# A nanobody against a halobacterial output domain

The target was a halobacterial output domain-containing protein from Natronoarchaeum.

Target sequence: MDGTHSSAARATSADESPSAGPRSYDVPDGESPSRTVVTAVADALDVDPLSLPPLYDAIDPDALDAFLDSIEGSDHRLTFSYAGVSVEFDGASRLWISRA

Starting nanobody, numbered sequentially along the chain: QVQLQESGGGLVQAGGSLRLSCAASGNVSSIIRVGWYRQAPGKERELVASIFSNGGTRYADSVKGRFTISRDNAKNTVYLQMNSLKPEDTAVYYCAATVPQLIDGRPYIDLDQLYWGQGTQVTVSS

Structure prediction before any mutation:
């Protein structure tokens, strides 16, 4: 979804807010789910990933990855808060970012 | 359902040690994470340490190097070893667990949904 910028041409401003609806992301083949969380949240909030708090502040990244691996092929859902948003995994390969 | 029972609290002098225990019963095989939280008078309840079923741990900055969380699966018990205690550690300590719920037949795990124990008082005198 394209954001609106404060530009003089035609854009409306008001643009540091992410969109209100949930956004979905796929975990790329070969990438850890925990790394994808950080990049997906940064994208959903439209910020530099380096500006986010460390994921460890919400969850041990290795523990998250190991747990998601242990439920591979199941229909589990797992949800947690990070950086002011809700992160939900549907299985191990898709996640949704939404505002609480 | 899961039941949690804390023990091991008490009065201790600054610099001393205590070990808190959180014994779990009921459907204990479903526990995903156990955490220790504390609440000092007039303050919000805060995470002290947590341990995932796969062994991953997390600590608050204020307790790193002094507290250790561990688990004994044979006894279904999670421990908080508290060393080098300070008066600032005085609080009611609670253990809490995350367990899956079935929603429309699907397992759902909300890591922010906690099932709490009753709490145990820790008082550190100067």
């Amino acid at each position: 979804m394209d954001g609106t910028h404060s530009s003089a041409a035609r854009a409306t401003s008001a643009d540091e807010s992410p969109s209100a609806g949930p956004r979905s992301y796929d975990v790329p083949d070969g990438e850890s789910p925990s790394r994808t969380v950080v990049t997906a949240v940064a994208d959903a909030l439209d910020v530099d990933p380096l500006s986010l708090p460390p994921l460890y502040d919400a969850i041990d990244p290795d523990a998250l990855d190991a747990f998601l691996d242990s439920i591979e092929g199941s229909d589990h859902r797992l949800t947690f808060s990070y950086a002011g948003v809700s992160v939900e995994f549907d299985g191990a390969s898709r996640l949704w970012i939404s505002r609480a | 359902q899961v039941q949690l029972q804390e023990s091991g609290g008490g009065l201790v002098q600054a610099g001393g040690s205590l070990r808190l225990s959180c014994a779990a019963s009921g459907n204990v095989s479903s526990i995903i994470r156990v955490g220790w939280y504390r609440q000092a008078p007039g303050k919000e309840r805060e995470l002290v340490a947590s341990i995932f079923s796969n062994g991953g741990t997390r600590y608050a900055d204020s307790v790193k190097g002094r507290f250790t969380i561990s688990r004994d699966n044979a006894k279904n018990t999670v421990y908080l070893q508290m060393n080098s205690l300070k008066p600032e550690d005085t609080a009611v300590y609670y253990c809490a667990a995350t367990v899956p719920q079935l929603i429309d037949g699907r397992p759902y795990i909300d890591l922010d949904q906690l099932y709490w124990g009753q709490g145990t008082q820790v008082t550190v005198s100067s």

All structures and effects were computed rather than measured, by comparing predicted interfaces.

## CDR1 and CDR2 against the target helix

The first step, I32M in CDR1, was predicted to improve binding. Methionine lay against target Phe67, as isoleucine had. Around it, binder Arg33 reached Phe67 and binder Asn54 reached target Ser70, while binder Phe52 moved from target Ala63 to Ala66 and binder Arg58 left target Tyr56. The flexible, unbranched side chain may have let the loops settle differently on the helix. The change was kept.

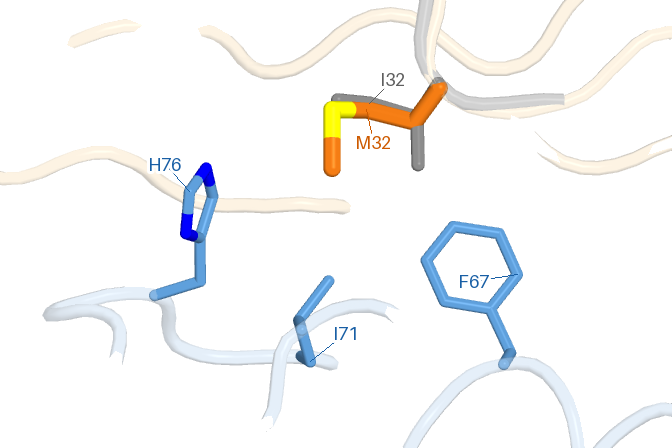
I32M beside target Phe67, Ile71 and His76, with the old binder laid onto the new pose, the old side chain gray, the new one orange and target residues blue. Only one of the repeated predictions is pictured each time, with dashes for its possible hydrogen bonds; the discussion ignores those that don't recur across predictions.

Pairing F52G with R58W in CDR2 gave a predicted loss. Phe52 had covered target Ala66, Phe67 and Ser70, whereas glycine made no lasting contact. Tryptophan merely took over the place of Arg58 against target Asp62 and Ala66. Binder Asn54 and Ile109 also lost touch with target Ser70 and Ile71, respectively. Uncovering the helix was a plausible cost, though the two changes were not separated.

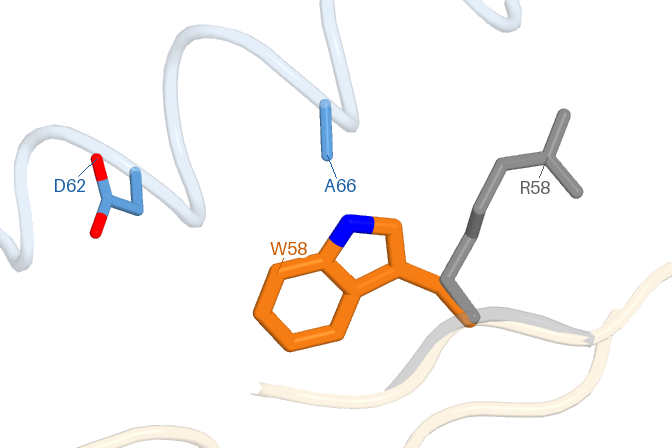
R58W with target Asp62 and Ala66, the old binder laid onto the new pose.

R58Y alone was inferior by the score to the best design so far. Tyrosine rested on target Asp60 and Ala63, where arginine had rested on Asp62 and Ala66. Removing a positive charge near these aspartates may have mattered in this setting, although Arg58 had formed no salt bridge with them.

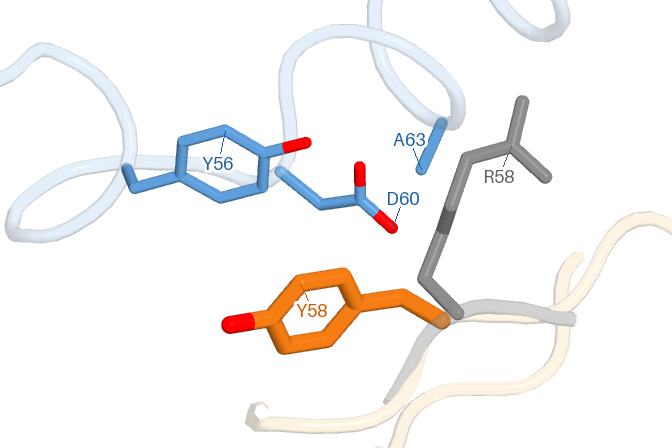
R58Y with target Tyr56, Asp60 and Ala63, the old binder laid onto the new pose.

## CDR3 along the target strand

The CDR3 changes Y108W and D112S together were predicted to impair binding greatly. Tyr108 had leaned on target Arg77, and Asp112 had touched target Phe80 while hydrogen bonding to both the backbone and side chain of Ser81. The variant could not be placed reliably, so its contacts were unknown. Serine may have been too short to preserve those bonds, or the larger indole hard to accommodate.

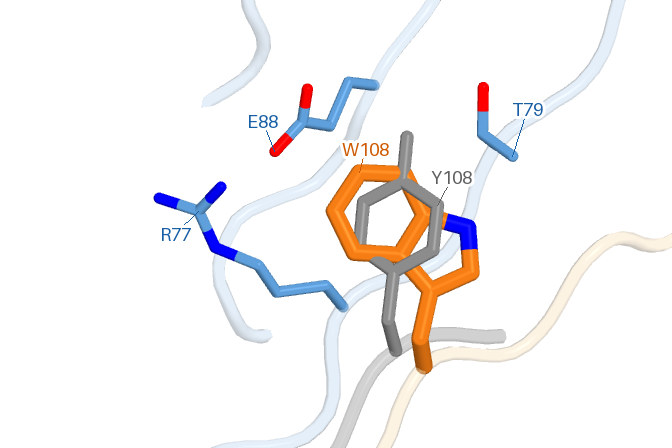
Y108W with target Arg77, Thr79 and Glu88.

The next step, P107D with L111R, brought a large predicted loss. Binder Pro107 and Leu111 had paired backbone to backbone with target Arg77 and Thr79, and the leucine side chain had nestled among target Ile59, Phe67, Leu78 and Phe80. No dependable arrangement emerged for the variant. Burying arginine in that nonpolar patch would probably be costly, and aspartate at 107 might have been repelled by target Asp75, which proline had touched.

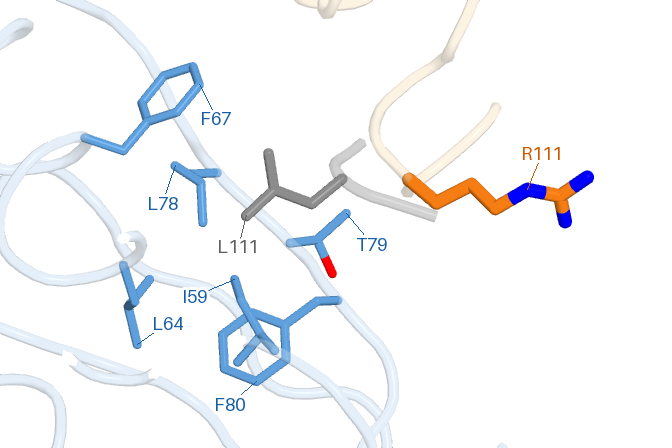
L111R laid onto the earlier pose, among target Ile59, Phe67, Leu78 and Phe80.

Y108V combined with I109N was far inferior by the score. Ile109 had hydrogen bonded through its backbone to target Arg77 and Thr79, with its side chain against Phe67, Ile71, His76 and Leu78. The new complex was too uncertain to read. A polar amide seemed ill suited to that largely hydrophobic site, but valine also removed the ring next to target Arg77.

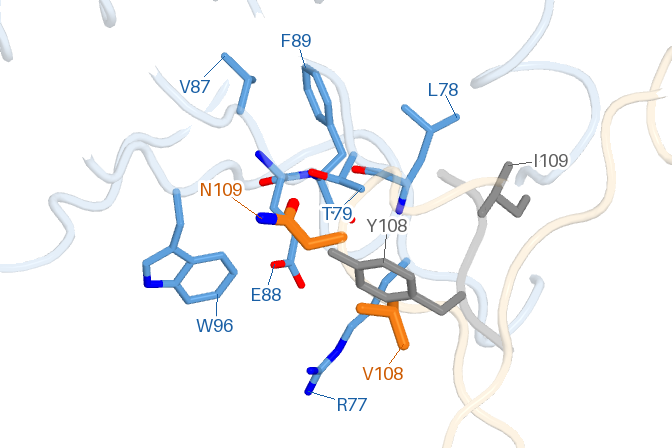
I109N and Y108V laid onto the earlier pose, near target Arg77, Leu78, Thr79 and Glu88.

## The helix face and the CDR3 loop

In CDR2, F52Y together with R58Y produced a predicted gain. Tyr52 retained the contacts of phenylalanine with target Ala66, Phe67 and Ser70. Tyr58 stayed against target Asp62, exchanged Ala66 for Ala63 and hydrogen bonded to Asp60. Binder Met32 also reached target His76, while binder Asp110 drew back from target Thr79. Since R58Y alone had been unfavorable, the added hydroxyl at 52 evidently made the difference in this background, perhaps by adjusting how the loop sat. Both changes were carried forward.

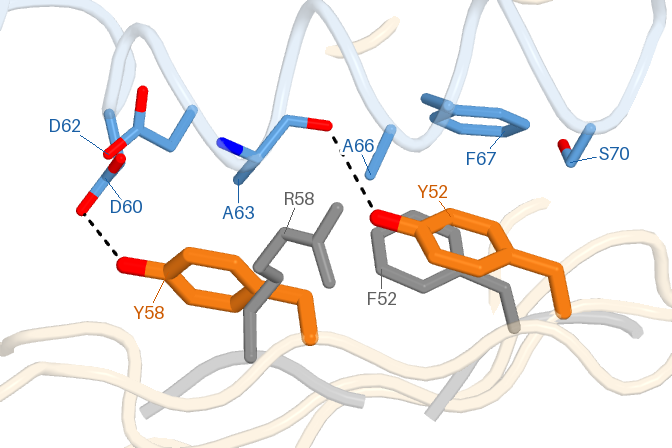
F52Y and R58Y with target Asp60, Asp62, Ala63, Ala66, Phe67 and Ser70.

Q101T in CDR3 left predicted binding essentially unchanged. Neither glutamine nor threonine made a persistent contact with the target, which probably explained the indifference. Gln101 was retained.

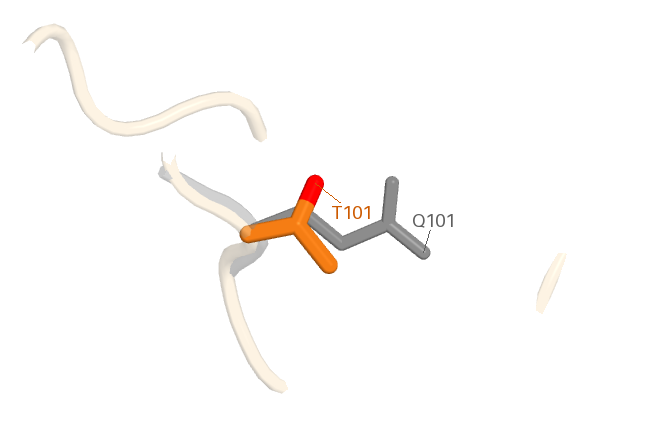
Q101T, with no target residue near enough to be drawn.

Y52H and Y108T, one change each in CDR2 and CDR3, were predicted to impair binding severely. Histidine only grazed target Ser70, giving up the tyrosine's coverage of Ala66 and Phe67. Threonine still touched target Arg77 but lacked the hydrogen bond that Tyr108 had made to it. Among other shifts, binder Tyr58 lost its bond to target Asp60, and binder Arg33 gained one to Ser70. The smaller side chains apparently weakened the fit on helix and strand at once.

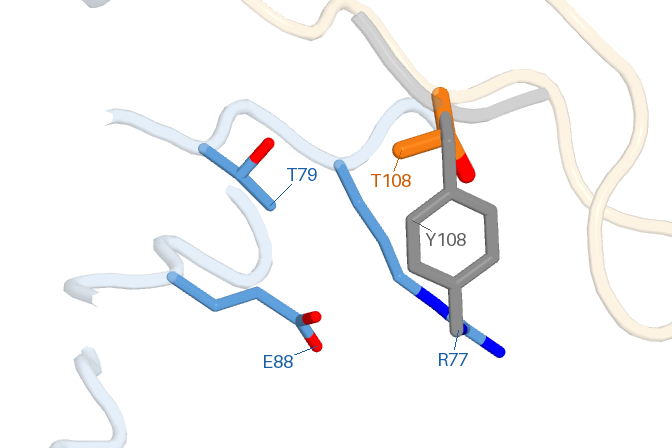
Y108T with target Arg77, Thr79 and Glu88.

With P100V in CDR3, the design was about level with the best design so far. Proline had rested on target His76, and valine only brushed it, suggesting that this contact contributed little. The change was not adopted.

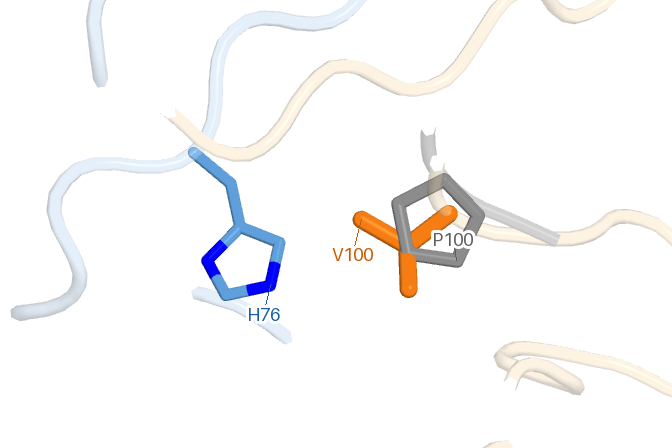
P100V beside target His76.

A step combining Y58R and R106Q gave a large predicted loss. In CDR3, Arg106 had formed a salt bridge with target Asp90, bonded to the backbone of Asp75 and lain along Arg77. Glutamine instead met target His76 and the backbone of Arg77. The nanobody adopted a different pose, in which residue 58 left target Asp60 for Tyr56 and a salt bridge with Asp57. Neutral glutamine could not replace the charge pair with Asp90, which may have helped hold the earlier orientation.

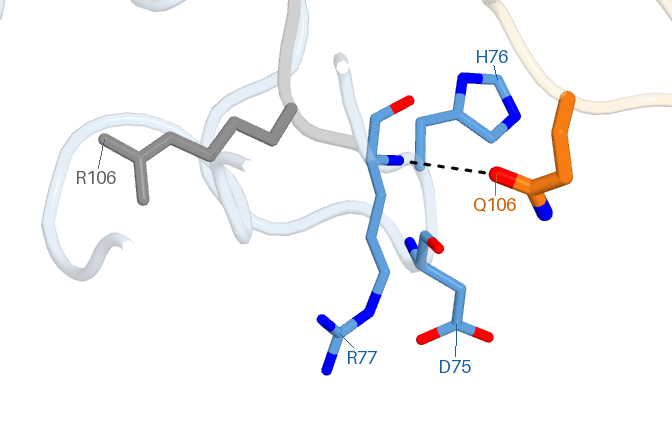
R106Q with target Asp75, His76 and Arg77, the old binder laid onto the new pose.

## The strand and the hydrophobic patch beside it

Y108H with L111F was much inferior by the score. Histidine stayed against target Arg77 without the tyrosine's hydrogen bond. Phenylalanine kept the backbone bond to target Thr79 and the contacts with Phe67 and Leu78, but traded Phe80 for Ile59, and binder Ile109 came away from target Ile71. Either the missing bond or a rigid ring in the leucine's site could have been responsible.

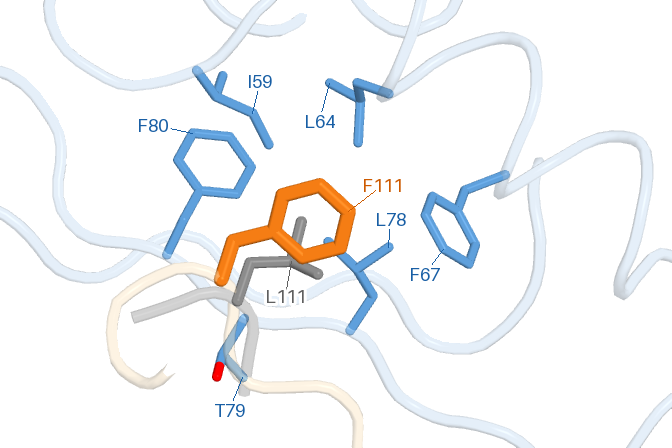
L111F among target Ile59, Phe67, Leu78 and Phe80.

When Y108H was paired with D112S, the result was a predicted loss. Histidine moved from target Arg77 to Thr79 and hydrogen bonded there. Serine held none of the aspartate's contacts with target Phe80 and Ser81, and binder Asp61 came close to the like-charged target Asp62. The new bond seemingly did not make up for loosening this end of the paired segment.

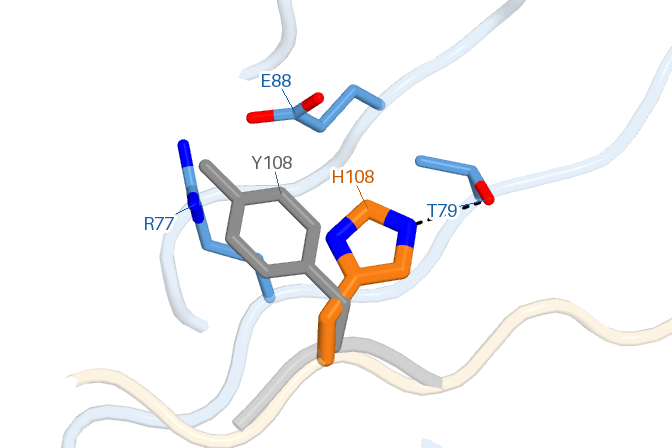
Y108H with target Arg77, Thr79 and Glu88.

Y108G and D110S were predicted to impair binding markedly. Glycine scarcely reached target Arg77, which tyrosine had both covered and bonded, while residue 110 only skimmed target Thr79 before and after. The visible difference thus lay at 108, where glycine may also have made the backbone too flexible, but a contribution from D110S could not be excluded.

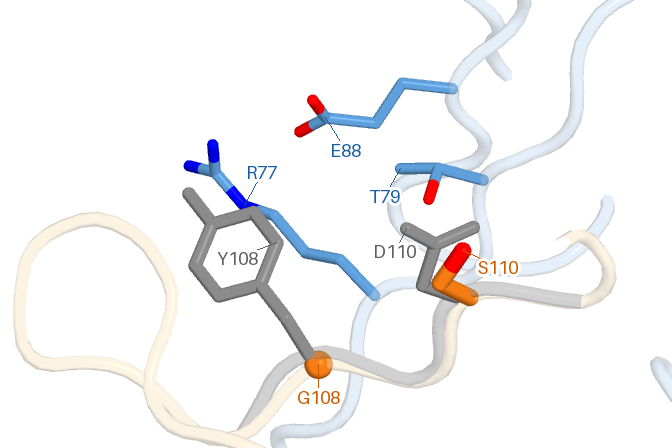
Y108G and D110S with target Arg77, Thr79 and Glu88.

Changing two other CDR3 positions, T98Y and R106H, led to a large predicted loss. Thr98 had sat against target Phe67, and Arg106 had linked target Asp75 and Asp90. The variant had no trustworthy placement. Tyrosine might have crowded Phe67, and histidine, short and mostly neutral, was unlikely to reproduce the arginine's salt bridge.

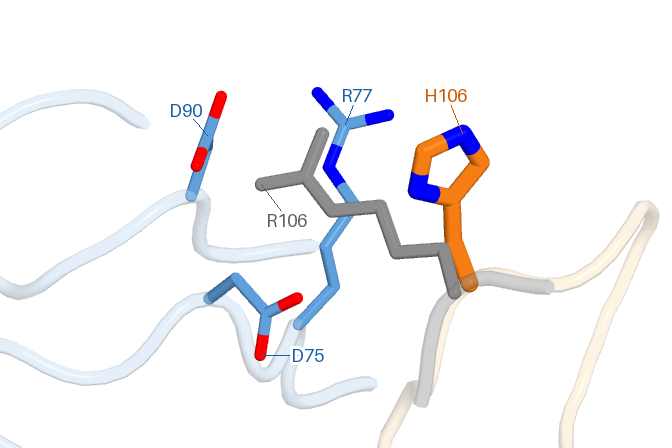
R106H laid onto the earlier pose, with target Asp75, Arg77 and Asp90.

The combination of Y108G and L111F was far inferior by the score. Glycine lost the hydrogen bond to target Arg77 and made only glancing contact there and at His76. Phenylalanine kept the leucine's partners and added target Ile59. The pose shifted, however, separating binder Met32 from His76, binder Arg33 from target Phe67 and binder Tyr52 from target Ala66. Wider hydrophobic contact at 111 was evidently no guarantee of a better fit overall.

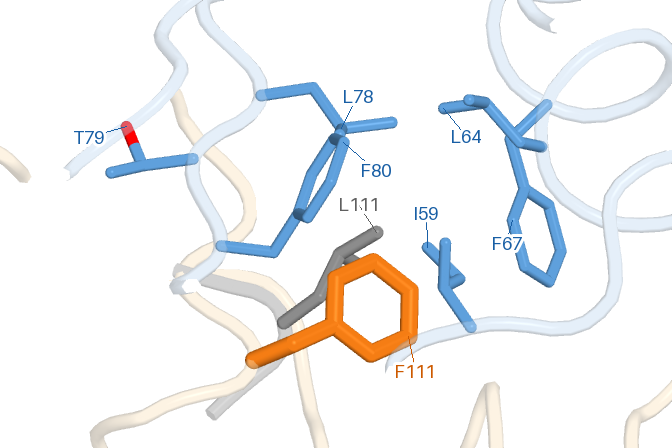
L111F with target Ile59, Leu64, Phe67, Leu78 and Phe80.

T98I, on its own at the base of CDR3, was predicted to impair binding strongly. Isoleucine touched target Phe67 just as threonine had, and the only contact lost was between binder Ile109 and target Ile71. The contacts did not explain so large an effect. Together with the earlier tyrosine variant, it suggested that position 98 had little room for bulk or needed its hydroxyl.

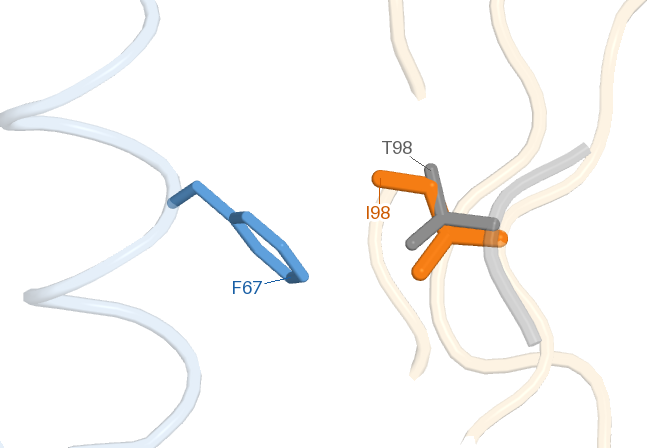
T98I beside target Phe67.

L111M made no appreciable difference to predicted binding. Methionine preserved the backbone bond to target Thr79 and the contacts with Phe67 and Leu78, reaching Ile59 in place of Phe80. The patch appeared to accept a flexible nonpolar side chain of similar size. Leucine stayed in the design.

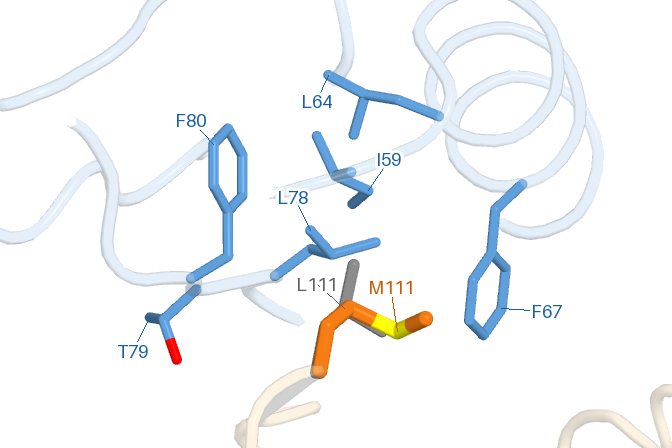
L111M among target Ile59, Phe67, Leu78 and Phe80.

## The charged edges of the site

Y58E in CDR2 and Y108R in CDR3 were together predicted to improve binding. Arg108 gave up the tyrosine's contacts with target Arg77 and formed a salt bridge with Glu88, although it remained near the positive charge of Arg77. Glu58 lay against target Asp60 and hydrogen bonded to its backbone, where tyrosine had bonded to the side chain.

Along the helix, binder Tyr52 moved from target Ala66 and Ser70 to Ala63. Binder Asn54 gained a bond to the backbone of Ala66 and a contact with target Phe67, which binder Arg33 left. The new salt bridge and backbone bonds may have outweighed the like-charge approaches, but neither change could be credited alone. Both were kept.

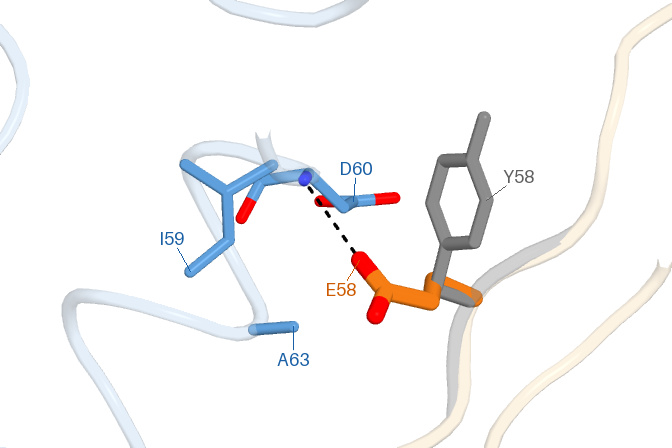
Y58E with target Ile59, Asp60 and Ala63, the old binder laid onto the new pose.

## The interface as a whole

The best design overall differed from the start by I32M, F52Y, R58E and Y108R. It was far superior to the starting nanobody by the score, and its interface was predicted with confidence.

Final sequence: QVQLQESGGGLVQAGGSLRLSCAASGNVSSIMRVGWYRQAPGKERELVASIYSNGGTEYADSVKGRFTISRDNAKNTVYLQMNSLKPEDTAVYYCAATVPQLIDGRPRIDLDQLYWGQGTQVTVSS

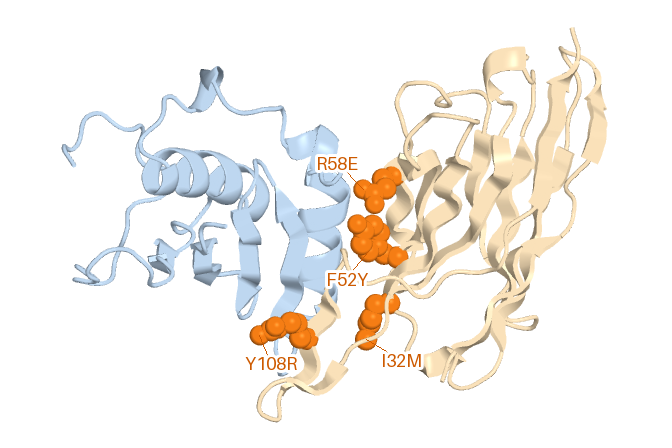
The final complex, with the target pale blue, the binder pale orange and side chains that differ from the start as orange spheres.

The predictions favored a binder whose CDR3 paired with the target strand at Arg77 and Thr79, through the backbones of Pro107, Ile109 and Leu111. Aliphatic side chains suited the adjoining patch of target Phe67, Leu78 and Phe80: isoleucine at 109, and leucine or methionine at 111. Polar anchors surrounded this core, with binder Arg106 at target Asp75 and Asp90 and binder Asp112 at target Ser81. Position 108 fared best with a long side chain able to bond, either tyrosine to target Arg77 or arginine to Glu88.

On the helix, the predictions favored methionine at binder position 32 and tyrosine at 52, both against target Phe67, with threonine retained at 98. The preference at 58 depended on the accompanying changes, while 100 and 101 each tolerated the one substitution tried.

The designs to avoid, by these predictions, put charged or polar groups into the hydrophobic patch, placed phenylalanine at 111, enlarged residue 98, or shortened the side chains at 52, 106, 108 or 112. Except at 98, these warnings came from paired changes and applied most firmly to the combinations tested.